User: What surface does this minibinder cover on its target, a head decoration protein from Eubacteriales?

Target: MKVEKGKLIKESLNILASEKFTAFTYTVPASKGEMVEGRKIVKAGTILPENDATAKGVLLDDVDVTNGDNLGALIEQGFILKDRLPIAPATEAITALKQITFK

Starting binder: SLKKRMEEFREFFKKNPDPFIRKMAEELLRAMEKGDLKRMPEILEEVARQSDDPEVLRKMIKLYNFYKSEMQ

Modelled complex:
């Protein structure tokens, strides 16, 4: 393993403030997608299922849903850079996501 | 193609220093070779719960989503 692991994956951290996180797999609904250059994409950092008290996690990576629902990963524990999210987390979502620190 | 993406995946994960991650990557490829649709999500969930490398999880999920699109 390279000594500079953190630096080598700095760009891959994207919305994460550090590599330490826990996630679970989640079926990302196509209804949450936005059209981006001919593809329907749910952007990394989207709070799912909703940006409210029902929030279960924060989407780790873009998910292409052009052809229907597709698999993604929701971060449930970790440190997230709120300025990199496509939409600011609602207060109710922050409260629901008790294991996430929004920085 | 699927076969090309699976080979690129194998080469990428062969170098991973974590024996758990190498095992999960090989199990995912074996499940794809067998068409074991129940096993693939189980592997991805286990990795999501235990991995602290976001690139690992991204690459596994992207291959799975591509696999599914190729089977339709």
């Amino acid at each position: 393993m390279k000594v500079e692991k953190g630096k080598l994956i700095k760009e891959s951290l994207n919305i994460l403030a550090s590599e330490k996180f826990t996630a679970f797999t989640y079926t990302v609904p196509a209804s949450k997608g936005e059209m981006v250059e001919g593809r329907k994409i749910v952007k990394a950092g989207t709070i799912l299922p909703e940006n409210d008290a029902t929030a279960k996690g924060v989407l780790l990576d873009d998910v292409d849903v052009t052809n229907g629902d597709n698999l993604g990963a929701l971060i449930e524990q970790g440190f997230i850079l709120k300025d990199r999210l496509p939409i600011a987390p609602a207060t109710e979502a922050i409260t629901a996501l008790k294991q996430i620190t929004f920085k | 193609s699927l076969k090309k993406r699976m080979e690129e995946f194998r080469e990428f994960f062969k170098k991973n220093p974590d024996p758990f991650i190498r095992k999960m990557a090989e199990e995912l490829l074996r499940a794809m070779e067998k068409g074991d649709l129940k096993r693939m999500p189980e592997i991805l969930e286990e990795v999501a719960r235990q991995s602290d490398d976001p690139e690992v999880l991204r690459k596994m999920i992207k291959l799975y989503n591509f696999y599914k699109s190729e089977m339709q």

Reply: It covers the target's strand residues Ala23 to Thr25 and Asn70 to Ala73, along with loop residues including Ser12, Leu16, Phe21, Leu60 and Asp61. The binder's helix 3 lies along the first stretch, while helix 4 meets the second and the loops. All structures and outcomes here are computed predictions, and real binding may differ.

User: Take each step against the parent, the best design so far. What does N65Y do?

Reply: The modelled interface deteriorates sharply. Binder Asn65, in helix 4, rests against target Asn70 and Leu71 and hydrogen-bonds to the Leu71 backbone. Tyrosine leaves no reliable placement for the binder, perhaps because its ring cannot reproduce that short polar contact.

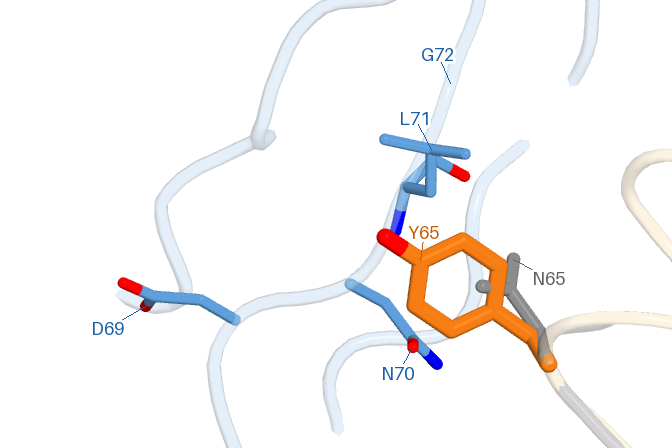
N65Y laid onto the parent's pose near target Asn70 and Leu71, with the old side chain gray, the new one orange and target residues blue. These views use one predicted model apiece and draw its polar contacts as dashes; only those that persist from model to model count as bonds in the text.

User: And K68T, further along helix 4?

Reply: It is expected to hurt badly. Lys68 only grazes target Asn70, whereas threonine hydrogen-bonds to Asn70 and Asn67. But the binder shifts, and although contacts form elsewhere, its Glu45 and Ala48 leave target Phe24, and Glu45 loses its bond to the Thr25 backbone. Those losses may outweigh the gains.

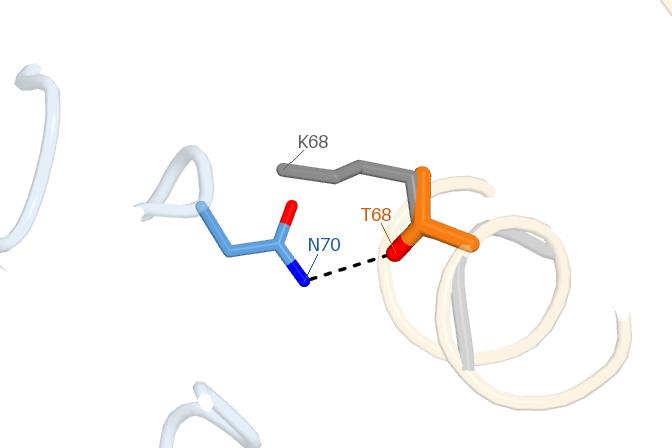
K68T beside target Asn70, with the old binder laid onto the new pose.

User: What about P17L+L44Q+A48T?

Reply: Binding is predicted to weaken. Loop position 17 makes no lasting contact either way. In helix 3, Gln44 settles against target Leu71, which leucine only brushed. Thr48 adds contact with target Thr25 but lacks Ala48's backbone hydrogen bond to Ala23, and some packing is lost elsewhere. That bond may matter, though no substitution is isolated.

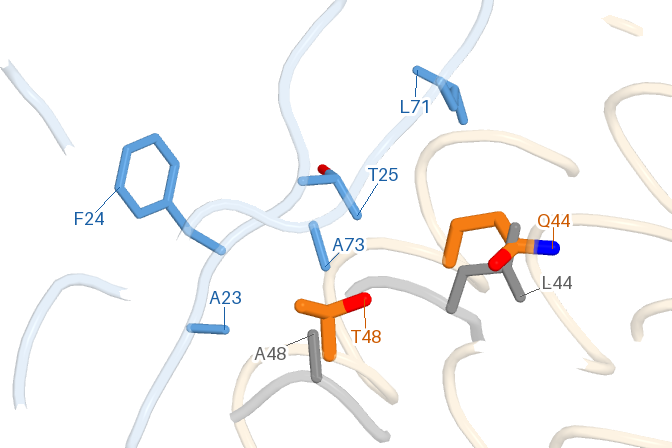
A48T and L44Q near target Ala23, Phe24, Thr25 and Leu71.

User: How does S51T fare in the loop after helix 3?

Reply: The modelled interface is about as good as before. Both side chains skim target Phe21, so the extra methyl seems to have little to grip. Binder Pro54 picks up contact with target Ser12, to no evident benefit.

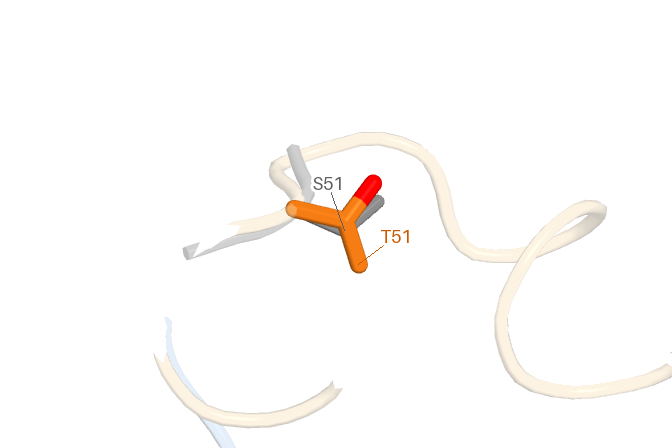
S51T, with no target residue close enough to be drawn.

User: What happens with P41R in helix 3?

Reply: The modelled interface improves, and this becomes the parent. Proline has no persistent target contact, while arginine lies against target Leu71, plausibly using the hydrocarbon part of its long side chain. The gain comes despite binder Arg49 losing its packing against target Phe24.

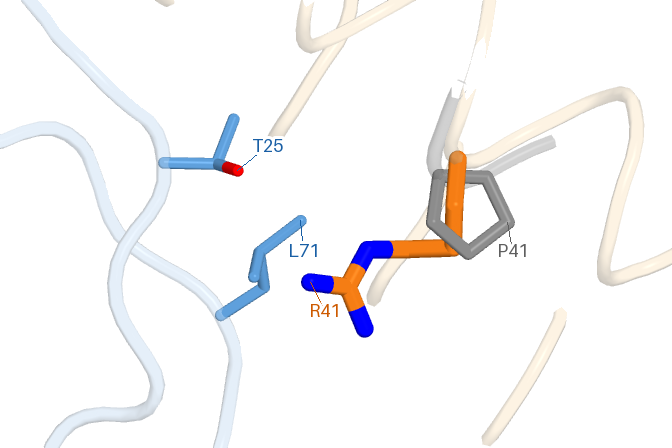
P41R near target Thr25 and Leu71.

User: Next, L44Y+R49Y+D52N?

Reply: Together they are expected to hurt greatly. In the parent, all three touch the target lightly: Leu44 at Thr25 and Leu71, Arg49 around Ala23 and Glu76, and Asp52 at Glu19 and Phe21. The variant has no dependable binding position. Two tyrosines might crowd helix 3's face, but the cause is unresolved.

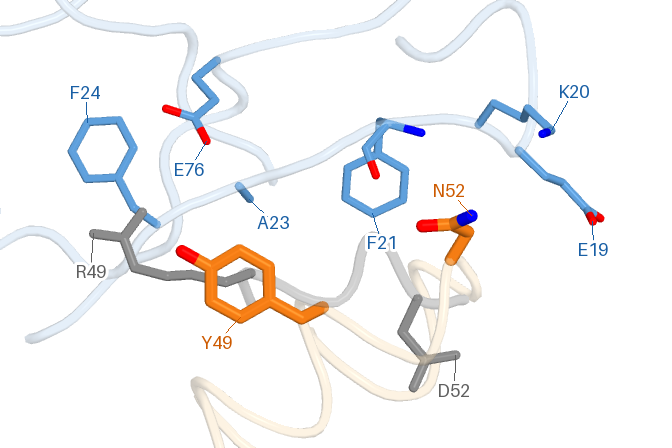
D52N and R49Y near target Glu19, Phe21, Ala23, Phe24 and Glu76.

User: And R49S alone?

Reply: Predicted binding is essentially unchanged, so Arg49 stays. Its light contacts give way to a backbone hydrogen bond between Ser49 and target Ala23. Such a bond needs no long side chain, which may explain the tolerance.

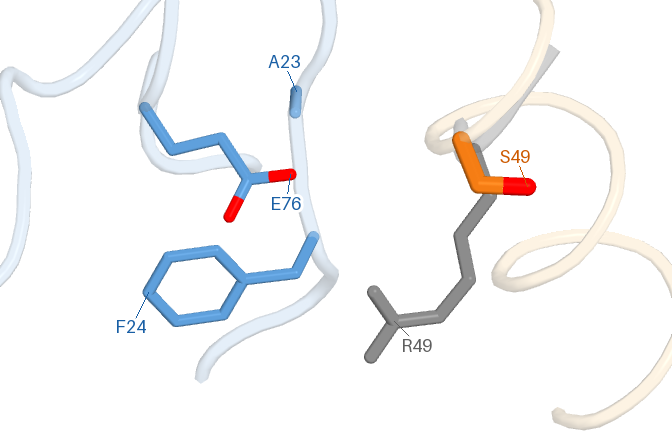
R49S beside target Ala23, Phe24 and Glu76.

User: What does E45P+L57Q+N65F do?

Reply: The modelled interface deteriorates severely, with no trustworthy pose. In the parent, Glu45 hydrogen-bonds to target Thr25, Leu57 in helix 4 nestles against target Phe21, Leu60 and Ala73, and Asn65 bonds to target Leu71. Proline can disrupt a helix, glutamine brings polarity to a greasy patch, and phenylalanine has no hydrogen-bonding side chain. Any could contribute.

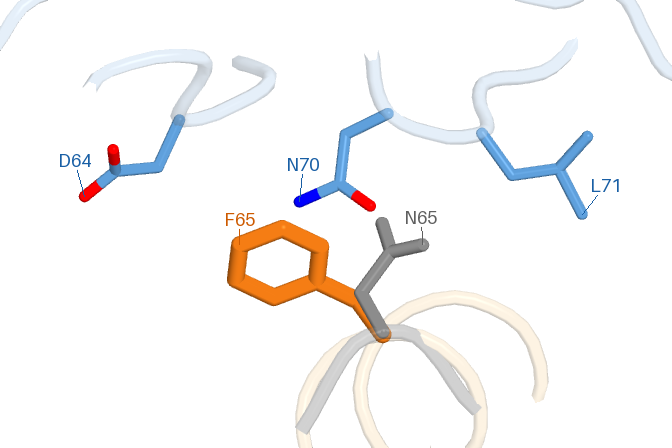
N65F laid onto the parent's pose near target Asp64, Asn70 and Leu71.

User: How about N65H?

Reply: It is expected to hurt. Histidine keeps the hydrogen bond to the target's Leu71 backbone but loses asparagine's packing against Asn70 and Leu71. Binder Arg41 and Ile61 also lose contact with target Leu71 and Gly72, respectively. This suggests that shape matters alongside the bond.

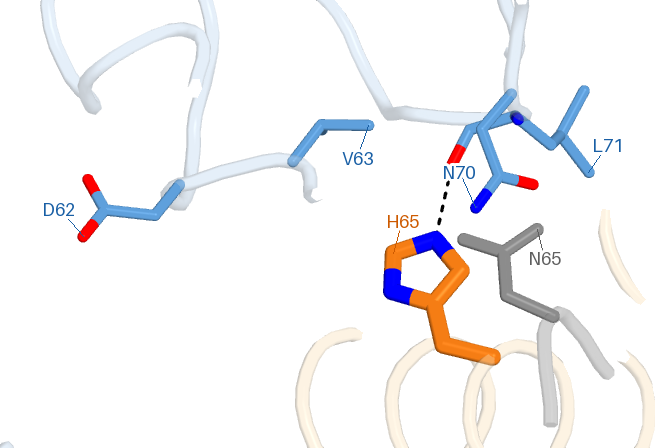
N65H near target Val63, Asn70 and Leu71.

User: What follows from R41W?

Reply: The variant is predicted to bind much more weakly. Tryptophan keeps arginine's contact with target Leu71 and adds Thr25, so the contacts do not explain the drop. Arginine's flexibility or charge may suit this spot better than a rigid ring.

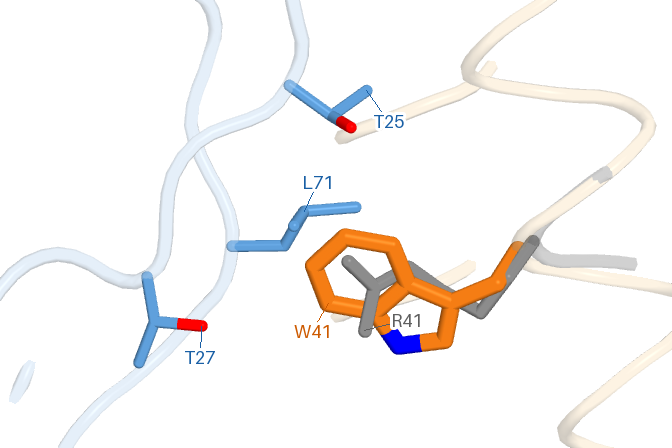
R41W beside target Thr25, Thr27 and Leu71.

User: And R41V+I61M+Y64I?

Reply: A large deterioration of the modelled interface follows. In the parent, Arg41 and helix 4's Tyr64 both lean on target Leu71, while Ile61 covers target Gly72 and Ala73. The variant cannot be placed with confidence. Shortening two side chains around Leu71 might be responsible, but so might the more flexible methionine.

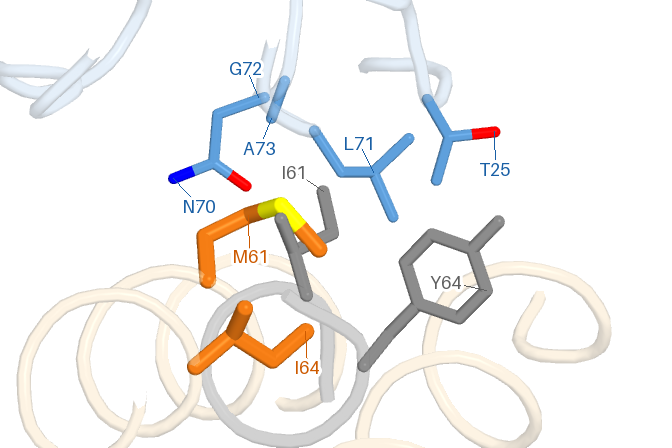
I61M and Y64I near target Leu71, Gly72 and Ala73.

User: What about E45D+L57R+N65I?

Reply: These are expected to hurt severely, and where the binder sits becomes uncertain. Aspartate shortens the side chain that bonds to target Thr25, arginine brings charge to Leu57's nonpolar patch, and isoleucine removes the amide beside target Leu71. Their separate effects cannot be told apart.

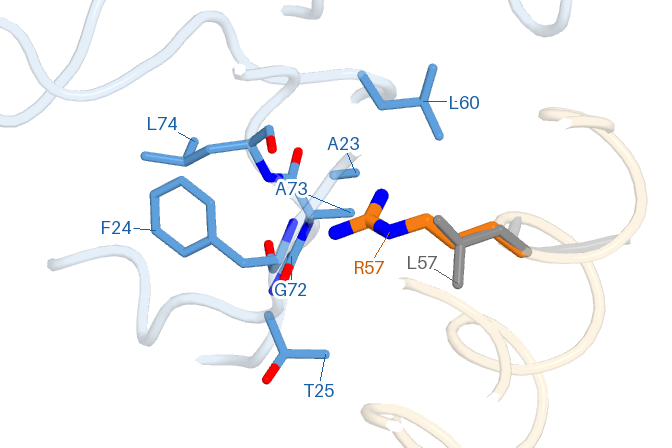
L57R laid onto the parent's pose near target Phe24, Leu60 and Ala73.

User: How does D52G fare?

Reply: Tighter binding is predicted, making this the new parent. Asp52, in the loop between helices 3 and 4, brushes target Glu19 and Phe21, and glycine brushes only Glu19. No contact is gained, so the benefit may come from removing a negative charge near Glu19 or letting the loop turn more easily.

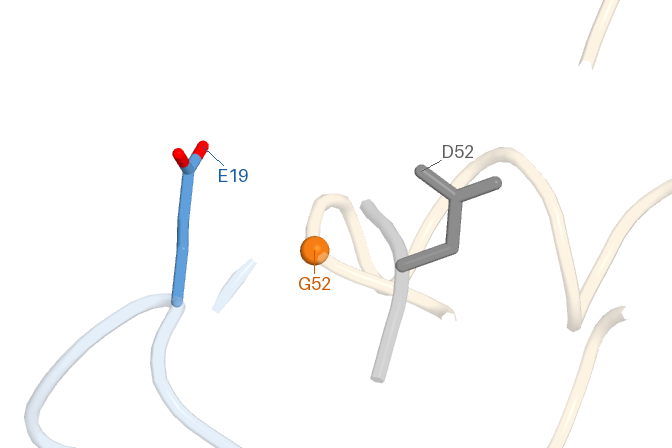
D52G near target Glu19.

User: And its neighbor, D53L?

Reply: The modelled interface deteriorates. Leucine removes Asp53's like-charge pairing with target Glu19 and just reaches Phe21, so the contacts offer no explanation. Aspartate often stabilizes the start of a helix, and it may do that for helix 4.

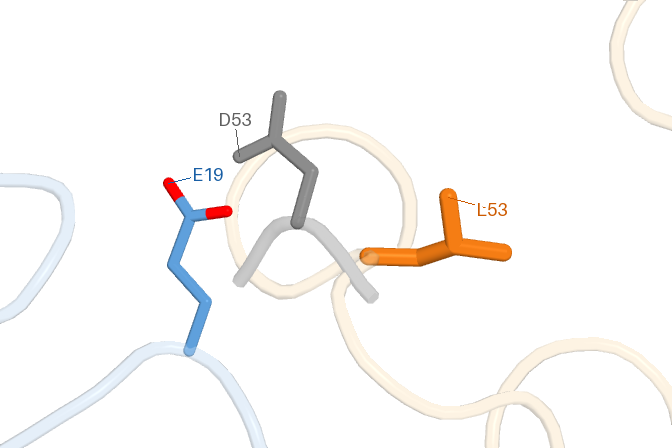
D53L near target Glu19.

User: What does L44I+P54R+S69N do?

Reply: The combination is expected to help and becomes the parent. At the start of helix 4, Pro54 lies against target Leu13, Leu16 and Phe21. Arginine keeps the latter two, reaches Asn14 and Leu60, hydrogen-bonds to Ser12 and forms a salt bridge with Asp61, fitting a patch that is both greasy and acidic.

Ile44 rests on target Thr25, which leucine only grazed, and binder Asn69 lightly meets target Asn67 and Asn70, where serine had no stable contact. Binder Arg41 and Lys68 also gain hydrogen bonds, to target Thr27 and the Asp69 backbone, though a little packing is lost elsewhere. No single substitution can take the credit.

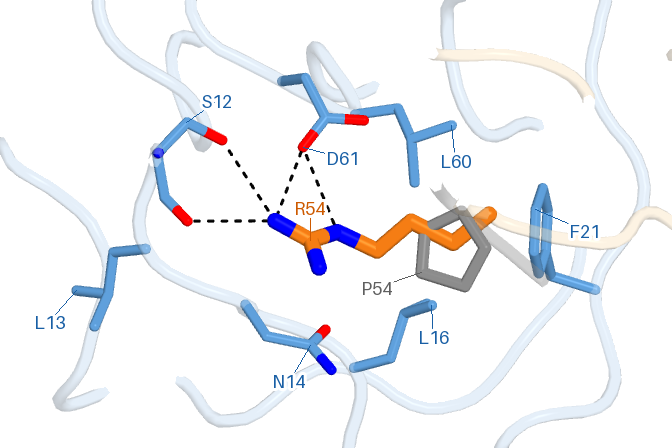
P54R among target Ser12, Leu16, Phe21, Leu60 and Asp61.

User: Then E45D+R54E+R58L?

Reply: The modelled interface holds roughly level, and the parent stays. Asp45 preserves the hydrogen bonds to target Thr25 but leaves Phe24. Glu54 keeps some packing, loses the bonds to target Ser12 and sets a like charge beside Asp61. In helix 4, Leu58 trades arginine's salt bridge with target Glu11 for packing against Asp61. Either the changes offset each other or these salt bridges matter less than they appear to.

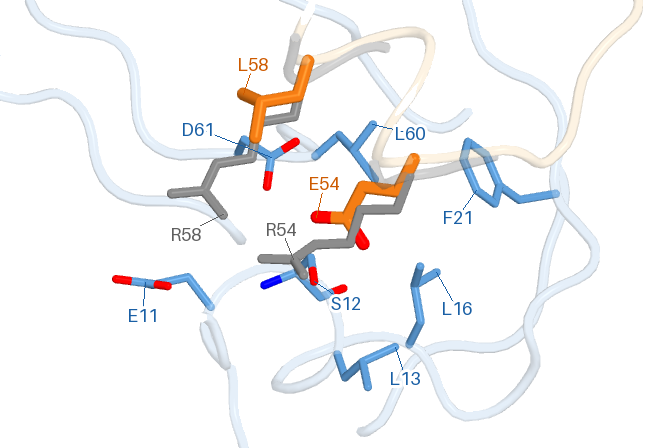
R54E and R58L near target Glu11, Ser12, Leu60 and Asp61.

User: What about R54K+E55D+N65L?

Reply: Predicted binding becomes far weaker. Lys54 keeps only the packing against target Leu60 and Asp61. Asp55, in helix 4, escapes glutamate's like-charge pairing with target Glu11. Leu65 still touches target Asn70 but loses Leu71 and its backbone bond. Binder Arg58 gains a salt bridge to target Asp61, while Arg41, Ile61 and Lys68 lose contacts. The earlier results make position 65 a suspect, without isolating it.

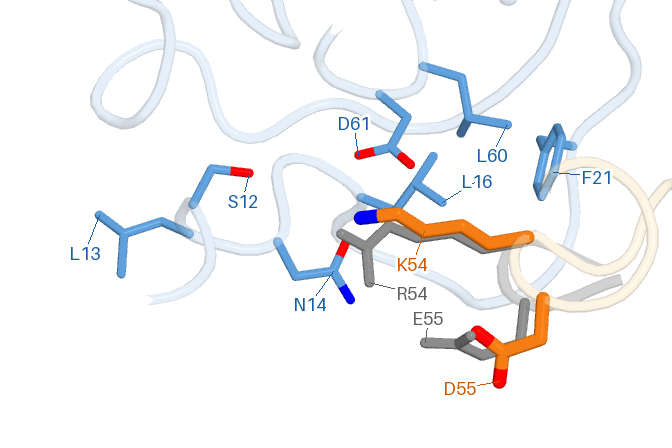
R54K and E55D near target Ser12, Leu16, Leu60 and Asp61.

User: And N69Q?

Reply: It is expected to make little difference, so binder Asn69 stays. The longer glutamine turns light contact with target Asn67 and Asn70 into a hydrogen bond to Asn67. At the interface's rim, such a bond may merely replace one with water.

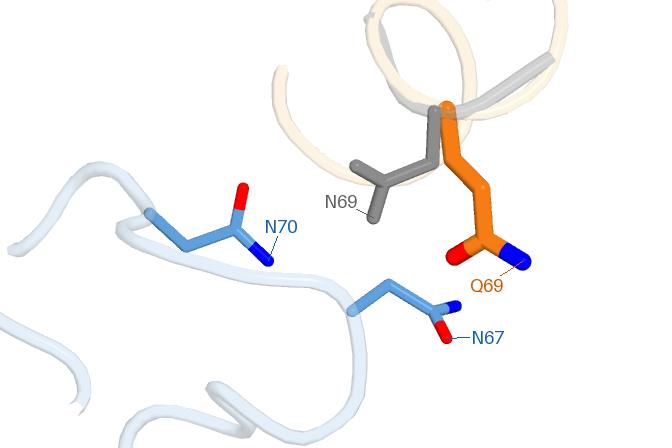
N69Q beside target Asn67 and Asn70.

User: Which design comes out best overall?

Reply: The one carrying P41R+L44I+D52G+P54R+S69N. Its interface is modelled with confidence, and it is predicted to bind much more tightly than the starting binder.

Final binder: SLKKRMEEFREFFKKNPDPFIRKMAEELLRAMEKGDLKRMREIIEEVARQSGDREVLRKMIKLYNFYKNEMQ

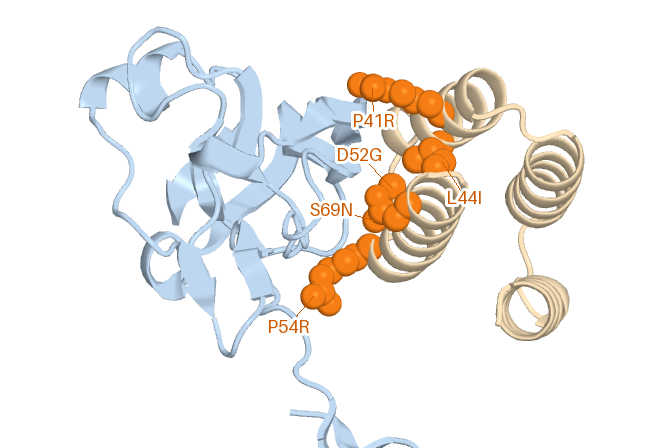
The whole final complex, with the target pale blue, the binder pale orange and side chains that differ from the start as orange spheres.

User: So what does this target want from a binder?

Reply: The predictions favor hydrogen bonds to the target's strand backbone, with close packing around them. Binder Asn65 at target Leu71 is the clearest case, since every variant replacing it fares worse. In helix 3, an acidic side chain at 45 bonds to target Thr25, small Ala48 sits against target Ala23, and long, flexible Arg41 reaches target Thr25, Thr27 and Leu71.

Binder Ile44, Leu57, Ile61 and Tyr64 supply hydrophobic packing, and Arg54 fills the patch around target Asp61, though none is tested alone. The predictions also favor glycine at 52 and keeping Asp53 and Lys68, while positions 49, 51 and 69 tolerate the single substitutions tried.

They argue against rings at 65, tryptophan at 41 and, less certainly, polar residues at 57. Above all, they disfavor gaining a peripheral contact at the cost of the hydrogen bonds and packing along the target's strands.